Side-chain swaps in a nanobody against an LYR motif protein

The starting design is a 120-residue nanobody modelled against a largely helical surface of an LYR motif containing domain-containing protein from flowering plants (Mesangiospermae). All structures and outcomes here are computed, and none is measured.

Target sequence: MRGGLIWATADDLAKNRGRVLSLYRQILRSLNSPALPFSLAVRLQKKAEVRAMFMLGSEEQSLHNIQDLIDAAEYSLSVLRKGEIP

Starting design: QVQLVESGGGLVQAGGSLRLSCAASGSNFRLYSFGWYRQAPGKQRELVAAISRGGGTTYGDFVKGRFTISRGNAKNTVYLQMNSLSVEDTAVYYCAATLTLLGLPSRTYWGQGTQVTVSS

Folding the sequences together gives this model.
Amino acid sequence: MRGGLIWATADDLAKNRGRVLSLYRQILRSLNSPALPFSLAVRLQKKAEVRAMFMLGSEEQSLHNIQDLIDAAEYSLSVLRKGEIP
Amino acid sequence: QVQLVESGGGLVQAGGSLRLSCAASGSNFRLYSFGWYRQAPGKQRELVAAISRGGGTTYGDFVKGRFTISRGNAKNTVYLQMNSLSVEDTAVYYCAATLTLLGLPSRTYWGQGTQVTVSS
């Protein structure tokens, strides 16, 4: 039944949702950093994009699609922490 | 997992029109940005049109004014309206979906492609 198959369990989904929420908060915090050369308008626009993305992602039930969001969030966070501008 | 199936291709006379459709399945269609790409024999795949989650559009330089990309979120479908077709538009057209955050793409999913052939 579960042996040898890759399936999304309730535990896997709960773990991934926690990771997504953590990444969401870290990205929003990083967008507030005064080290980034963003105007207030640009910061608000980017934060709105991030909020909309994670709001839609909160409805996600597929492990593969949740992993896509995690990958995008991890990459974005790494770029923001280096002070690089997308 | 996002799955993409293109349709609407075929043979059309120069000056004619076609409407391509890309049916997406999988959860949360609204999470993804979509694009149409094309590849003619012996050439590299090139961007035709892209549409963001919010509806913003971009077009390849060769397209200006002739093609229109749109998305029907309620129908989980992306469209490419192609007008004023010429022989140079002959190619396989591919639908692509990508999750983009802050302008940074993660993974791209591709459809199987649909053939568009424009005869003179």

Numbering is sequential along each chain and follows no antibody scheme. The binder's CDR3 loop lays Leu99, Leu101, Leu102 and Leu104 across a mostly nonpolar target patch that includes Val50, Met53, Ala72 and Leu80. CDR1 sits on target Leu56, CDR2 Arg53 forms a salt bridge with target Glu49, and binder Tyr32 and Tyr109 hydrogen-bond to target Asp68. Each variant is compared with the parent sequence, the best design so far, and a swap is kept only where stated.

With arginine 30 changed to phenylalanine in CDR1, the modelled complex appears less stable than that of the parent sequence. Arg30 rests against target Leu56, but the variant cannot be placed reliably, so the ring's contacts are unknown.

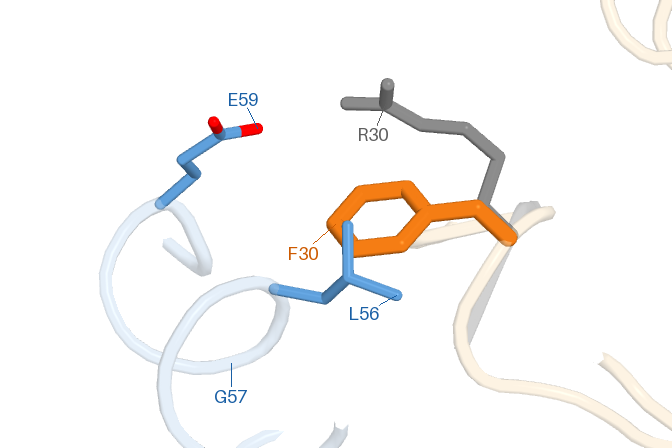
Arginine 30 (gray) to phenylalanine (orange), overlaid on the earlier pose, with target Leu56, Gly57 and Glu59 (blue). These views use one predicted model apiece and draw its polar contacts as dashes; a bond that most other predictions lack is treated as absent in the text.

If leucine 102 were changed to tyrosine in CDR3, binding would be expected to suffer. Leu102 lies among target Lys46, Val50, Leu80 and Pro86. The variant has no dependable pose, and its larger, more polar ring may fit this site poorly.

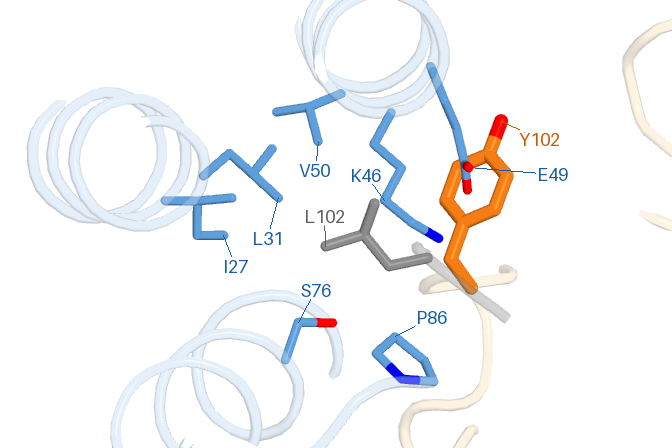
Leucine 102 to tyrosine, overlaid on the earlier pose, with target Lys46, Glu49, Val50 and Pro86.

Swapping tyrosine 109 to tryptophan in CDR3 makes the predicted interaction stronger, and the swap is kept. Trp109 still lies against target Asp68 but lacks tyrosine's hydrogen bond. Binder Tyr32 also loses its hydrogen bonds, while binder Leu31 gains target Glu60 and Leu69, so the benefit may come from a wider resettling.

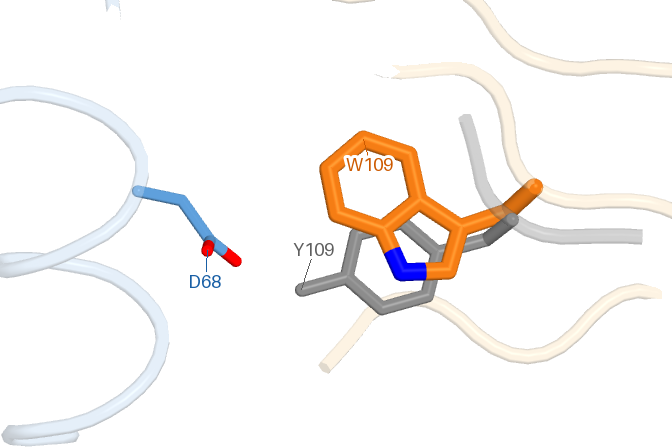
Tyrosine 109 to tryptophan, with target Asp68.

Proline 105 to phenylalanine in CDR3 is predicted to give a far poorer binder than the parent sequence. Pro105 only grazes target Tyr75, and the variant finds no reliable placement, leaving the loss unexplained.

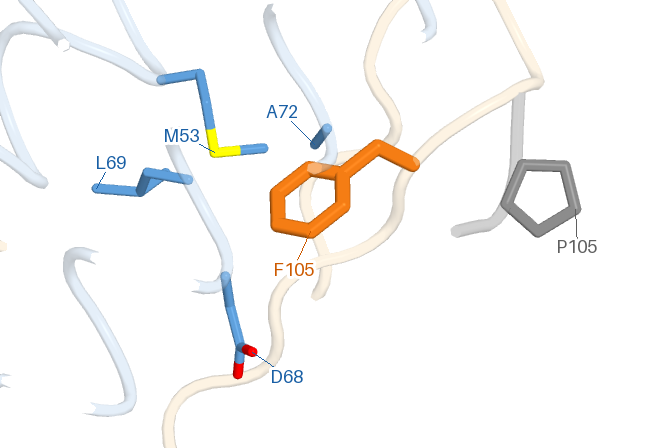
Proline 105 to phenylalanine, with target Met53, Asp68, Leu69 and Ala72.

Changing threonine 100 to serine in CDR3 improves the predicted grip, and Ser100 is carried forward. Threonine brushes target Glu49 and Met53, whereas serine brushes only Met53. These contacts do not explain the gain, though removing a methyl group may let the loop settle more easily.

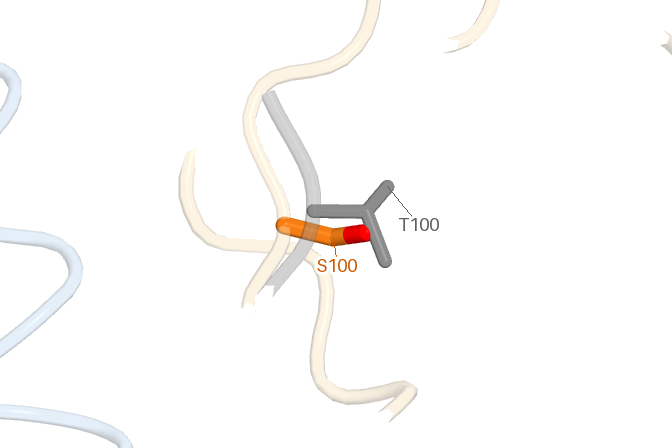
Threonine 100 to serine, with no target residue near enough to draw.

With leucine 31 changed to isoleucine in CDR1, the computed hold is about as firm as before, and leucine stays. Ile31 keeps target Met53 and Leu56 but gives up Gly57, Glu60 and Leu69, which suggests that these last contacts add little.

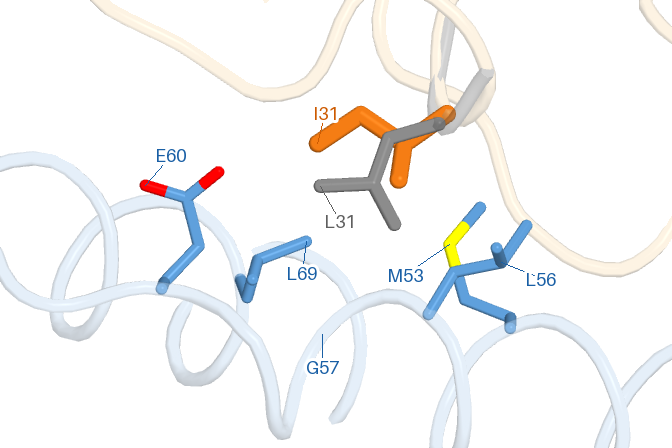
Binder leucine 31 to isoleucine, with target Met53, Leu56, Gly57, Glu60 and Leu69.

Carrying leucine 102 to isoleucine, the modelled complex appears less stable. Ile102 keeps target Lys46 and Leu80 and adds a backbone hydrogen bond to Lys46, but loses Val50 and Ile85. Branching closer to the backbone probably fills this nonpolar site less well.

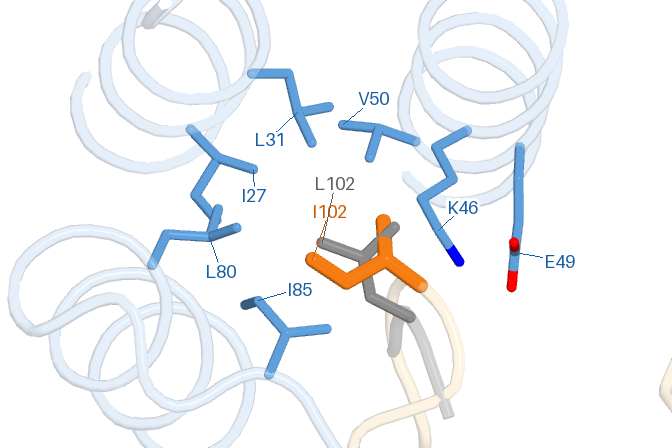
Leucine 102 to isoleucine, with target Lys46, Glu49, Val50, Leu80 and Ile85.

If leucine 99 were changed to isoleucine in CDR3, predicted binding would be severely compromised. Ile99 retains target Asp68, Leu69 and Ala72 but loses Met53, and binder Arg107 loses a salt bridge to Asp68. The two side chains are similarly hydrophobic, so shape is the likely cause.

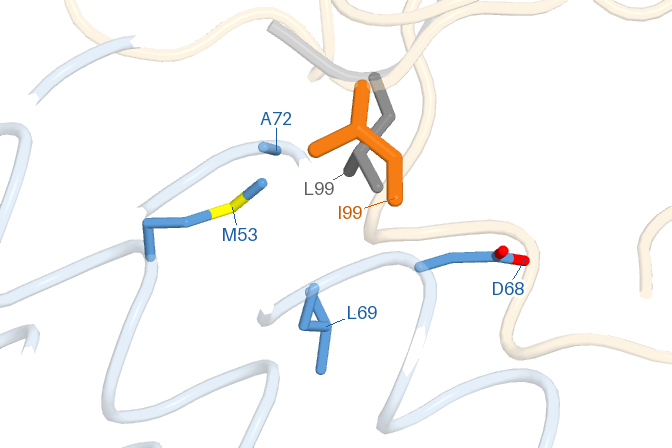
Leucine 99 to isoleucine, with target Met53, Asp68, Leu69 and Ala72.

Proline 105 to phenylalanine, now on the parent sequence containing Ser100, makes the predicted interaction far stronger and is kept. Where proline skims target Tyr75, the ring lies against Asp71, Ala72 and Tyr75, plausibly covering exposed helix surface. Binder Leu101 gains target Ala72 and Arg107 gains Asp71, although some other leucine contacts lapse. Only Ser100 separates this variant from the earlier Phe105 one, so the reversal may reflect coupling within the loop, or uncertainty in the earlier prediction.

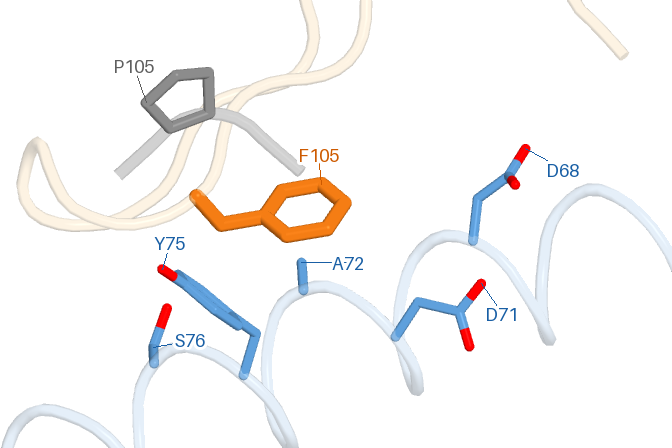
Proline 105 to phenylalanine, with target Asp71, Ala72 and Tyr75.

Arginine 107 to tyrosine in CDR3 is expected to give a far poorer binder. Arg107 forms salt bridges with target Asp68 and Asp71, which a neutral ring cannot replace. The variant has no trustworthy pose, but the missing charge is a likely cause.

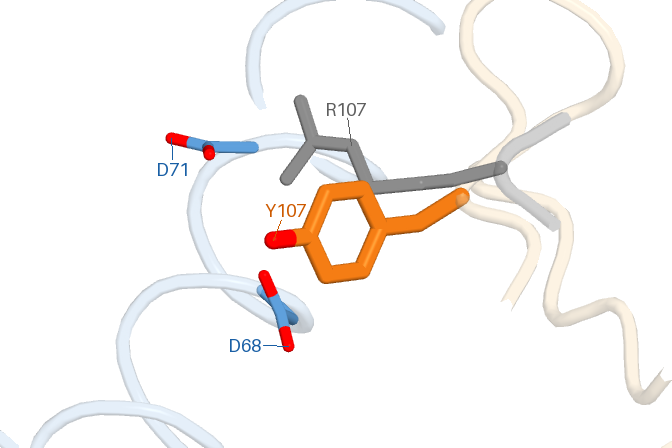
Arginine 107 to tyrosine, overlaid on the earlier pose, with target Asp68 and Asp71.

Swapping phenylalanine 105 to histidine greatly loosens the modelled grip. His105 leaves target Asp71 and Ala72 and, like proline, only grazes Tyr75. The smaller, more polar ring seems unable to cover the helix as phenylalanine does.

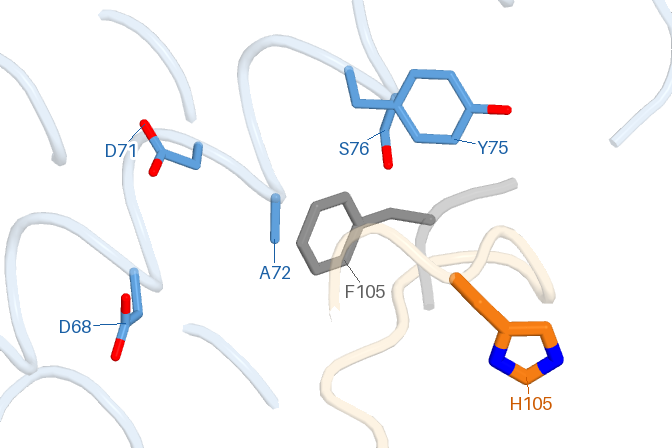
Phenylalanine 105 to histidine, with target Asp71, Ala72 and Tyr75.

With leucine 99 changed to phenylalanine, the predicted hold is far looser. Phe99 keeps target Met53 and gains Leu69 and Ala72, but both it and binder Trp109 lose Asp68. The bulkier ring may displace the loop from this acidic patch.

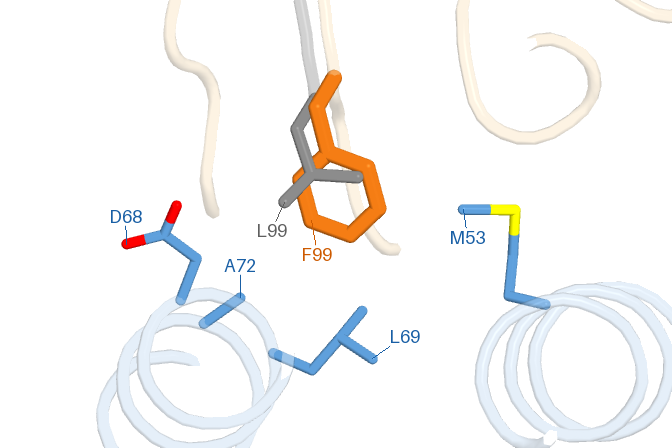
Leucine 99 to phenylalanine, with target Met53, Asp68, Leu69 and Ala72.

Carrying asparagine 28 to leucine in CDR1, the modelled complex appears about as stable as before, and asparagine stays. Asn28 hydrogen-bonds to target Glu59, to the Leu56 backbone and, through its own backbone, to Glu60. Leu28 instead rests on target Leu56 and Ile66 and bonds backbone to backbone with Asn65, apparently an even trade.

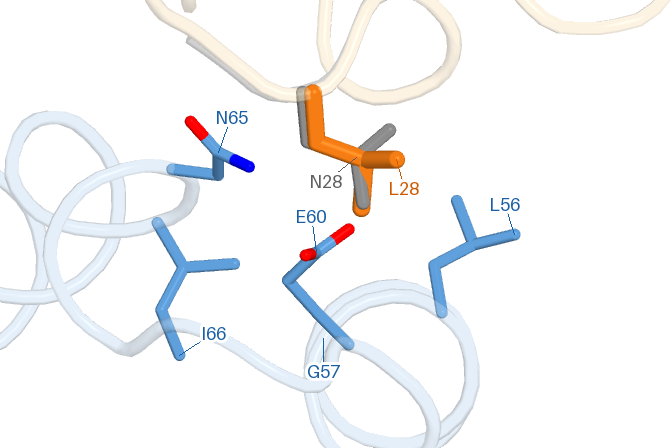
Asparagine 28 to leucine, with the old binder overlaid on the new pose, near target Leu56, Glu60, Asn65 and Ile66.

If arginine 107 were changed to asparagine, binding would be expected to fall sharply. The short, neutral Asn107 makes no lasting target contact, and the salt bridges to Asp68 and Asp71 disappear. Together with the tyrosine variant, this points to a need for a long, positive side chain.

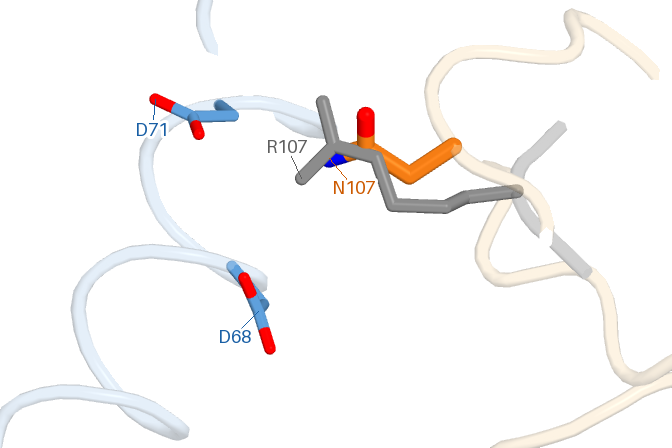
Arginine 107 to asparagine, with target Asp68 and Asp71.

Serine 27 to histidine in CDR1 makes the predicted interaction far weaker. Ser27 hydrogen-bonds to target Glu60, whereas His27 merely brushes Asn65. Binder Asn28 also loses its bond to Glu60, and Gln1 leaves target His64 and Asn65, suggesting that the ring disturbs this whole edge of the interface.

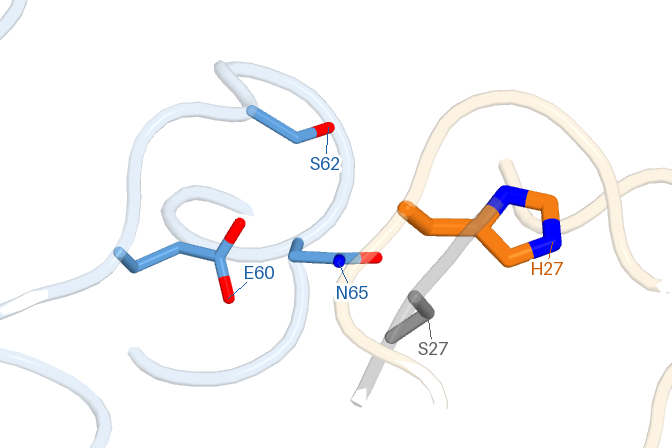
Serine 27 to histidine, with target Glu60, Ser62 and Asn65.

Asparagine 28 to serine is predicted to give a far poorer binder. Ser28 keeps the backbone bond to target Glu60 but loses the bonds to Leu56 and Glu59. Serine is probably too short to match either asparagine's hydrogen bonding or leucine's packing.

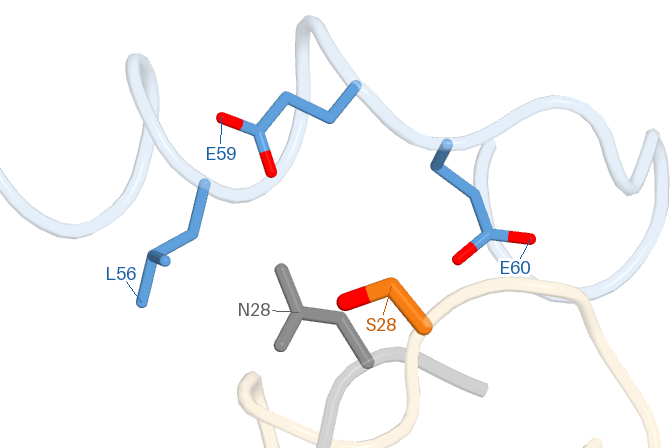
Asparagine 28 to serine, with target Leu56, Glu59 and Glu60.

Changing serine 27 to leucine greatly loosens the computed grip. Leu27 has no hydroxyl for target Glu60 and only skims Asn65, while binder Gln1 and Gly26 lose their backbone bonds to Asn65. As with histidine, the added bulk and the missing bond may both count.

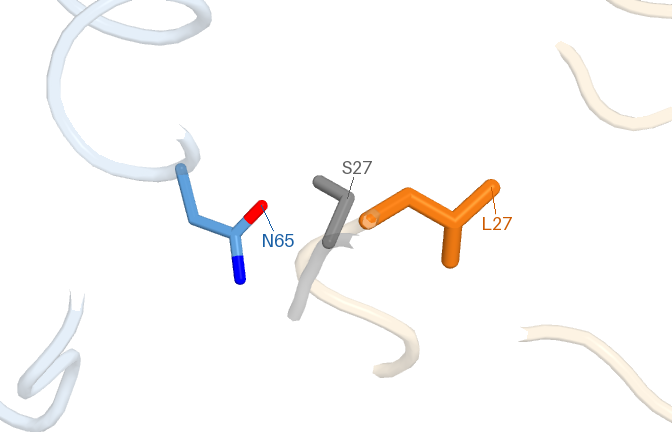
Serine 27 to leucine, with the old binder overlaid on the new pose, near target Asn65.

With arginine 30 changed to glutamine, the predicted hold is looser. Both side chains lie against target Leu56, so that contact does not explain the drop. Glutamine and phenylalanine each remove a positive charge, which may matter near target Glu59.

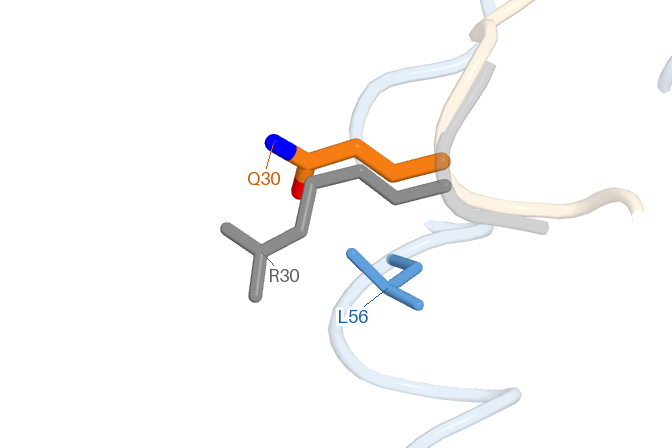
Arginine 30 to glutamine, with target Leu56.

Carrying leucine 102 to glycine, the modelled complex appears far less stable. Glycine has no side chain to replace leucine against target Lys46 and Val50. The variant cannot be placed with confidence, but the result fits a site that prefers leucine's size and shape.

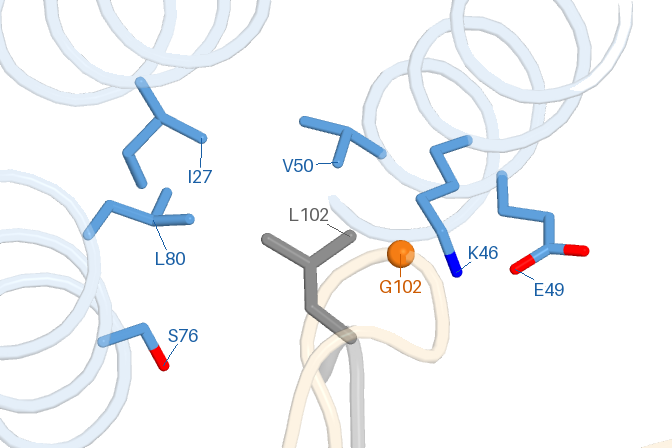
Leucine 102 to glycine, overlaid on the earlier pose or on its own, with target Lys46, Glu49, Val50 and Leu80.

The best design combines tyrosine 109 to tryptophan, threonine 100 to serine and proline 105 to phenylalanine, all in CDR3. It has a confidently modelled interface and is predicted to bind far better than the starting design.

Final design: QVQLVESGGGLVQAGGSLRLSCAASGSNFRLYSFGWYRQAPGKQRELVAAISRGGGTTYGDFVKGRFTISRGNAKNTVYLQMNSLSVEDTAVYYCAATLSLLGLFSRTWWGQGTQVTVSS

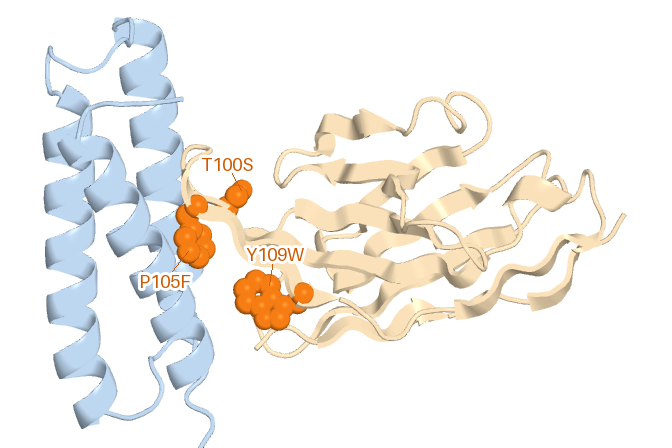
The final complex, with the target pale blue, the binder pale orange and the changed side chains as orange spheres.

Against this target, the predictions favor a nonpolar CDR3 surface with polar anchors beside it. They favor binder leucines at 99 and 102 against target Met53 and Val50, phenylalanine at 105 over target Ala72 and Tyr75 with serine at 100, and arginine at 107 and tryptophan at 109 by target Asp68. In CDR1 they favor a small hydrogen-bonding serine at 27 and arginine at 30, while 28 accepts asparagine or leucine and 31 accepts leucine or isoleucine. They argue against reshaping Leu99 or Leu102, even to isoleucine, neutralizing Arg30 or Arg107, enlarging Ser27, shortening Asn28 or placing histidine at 105.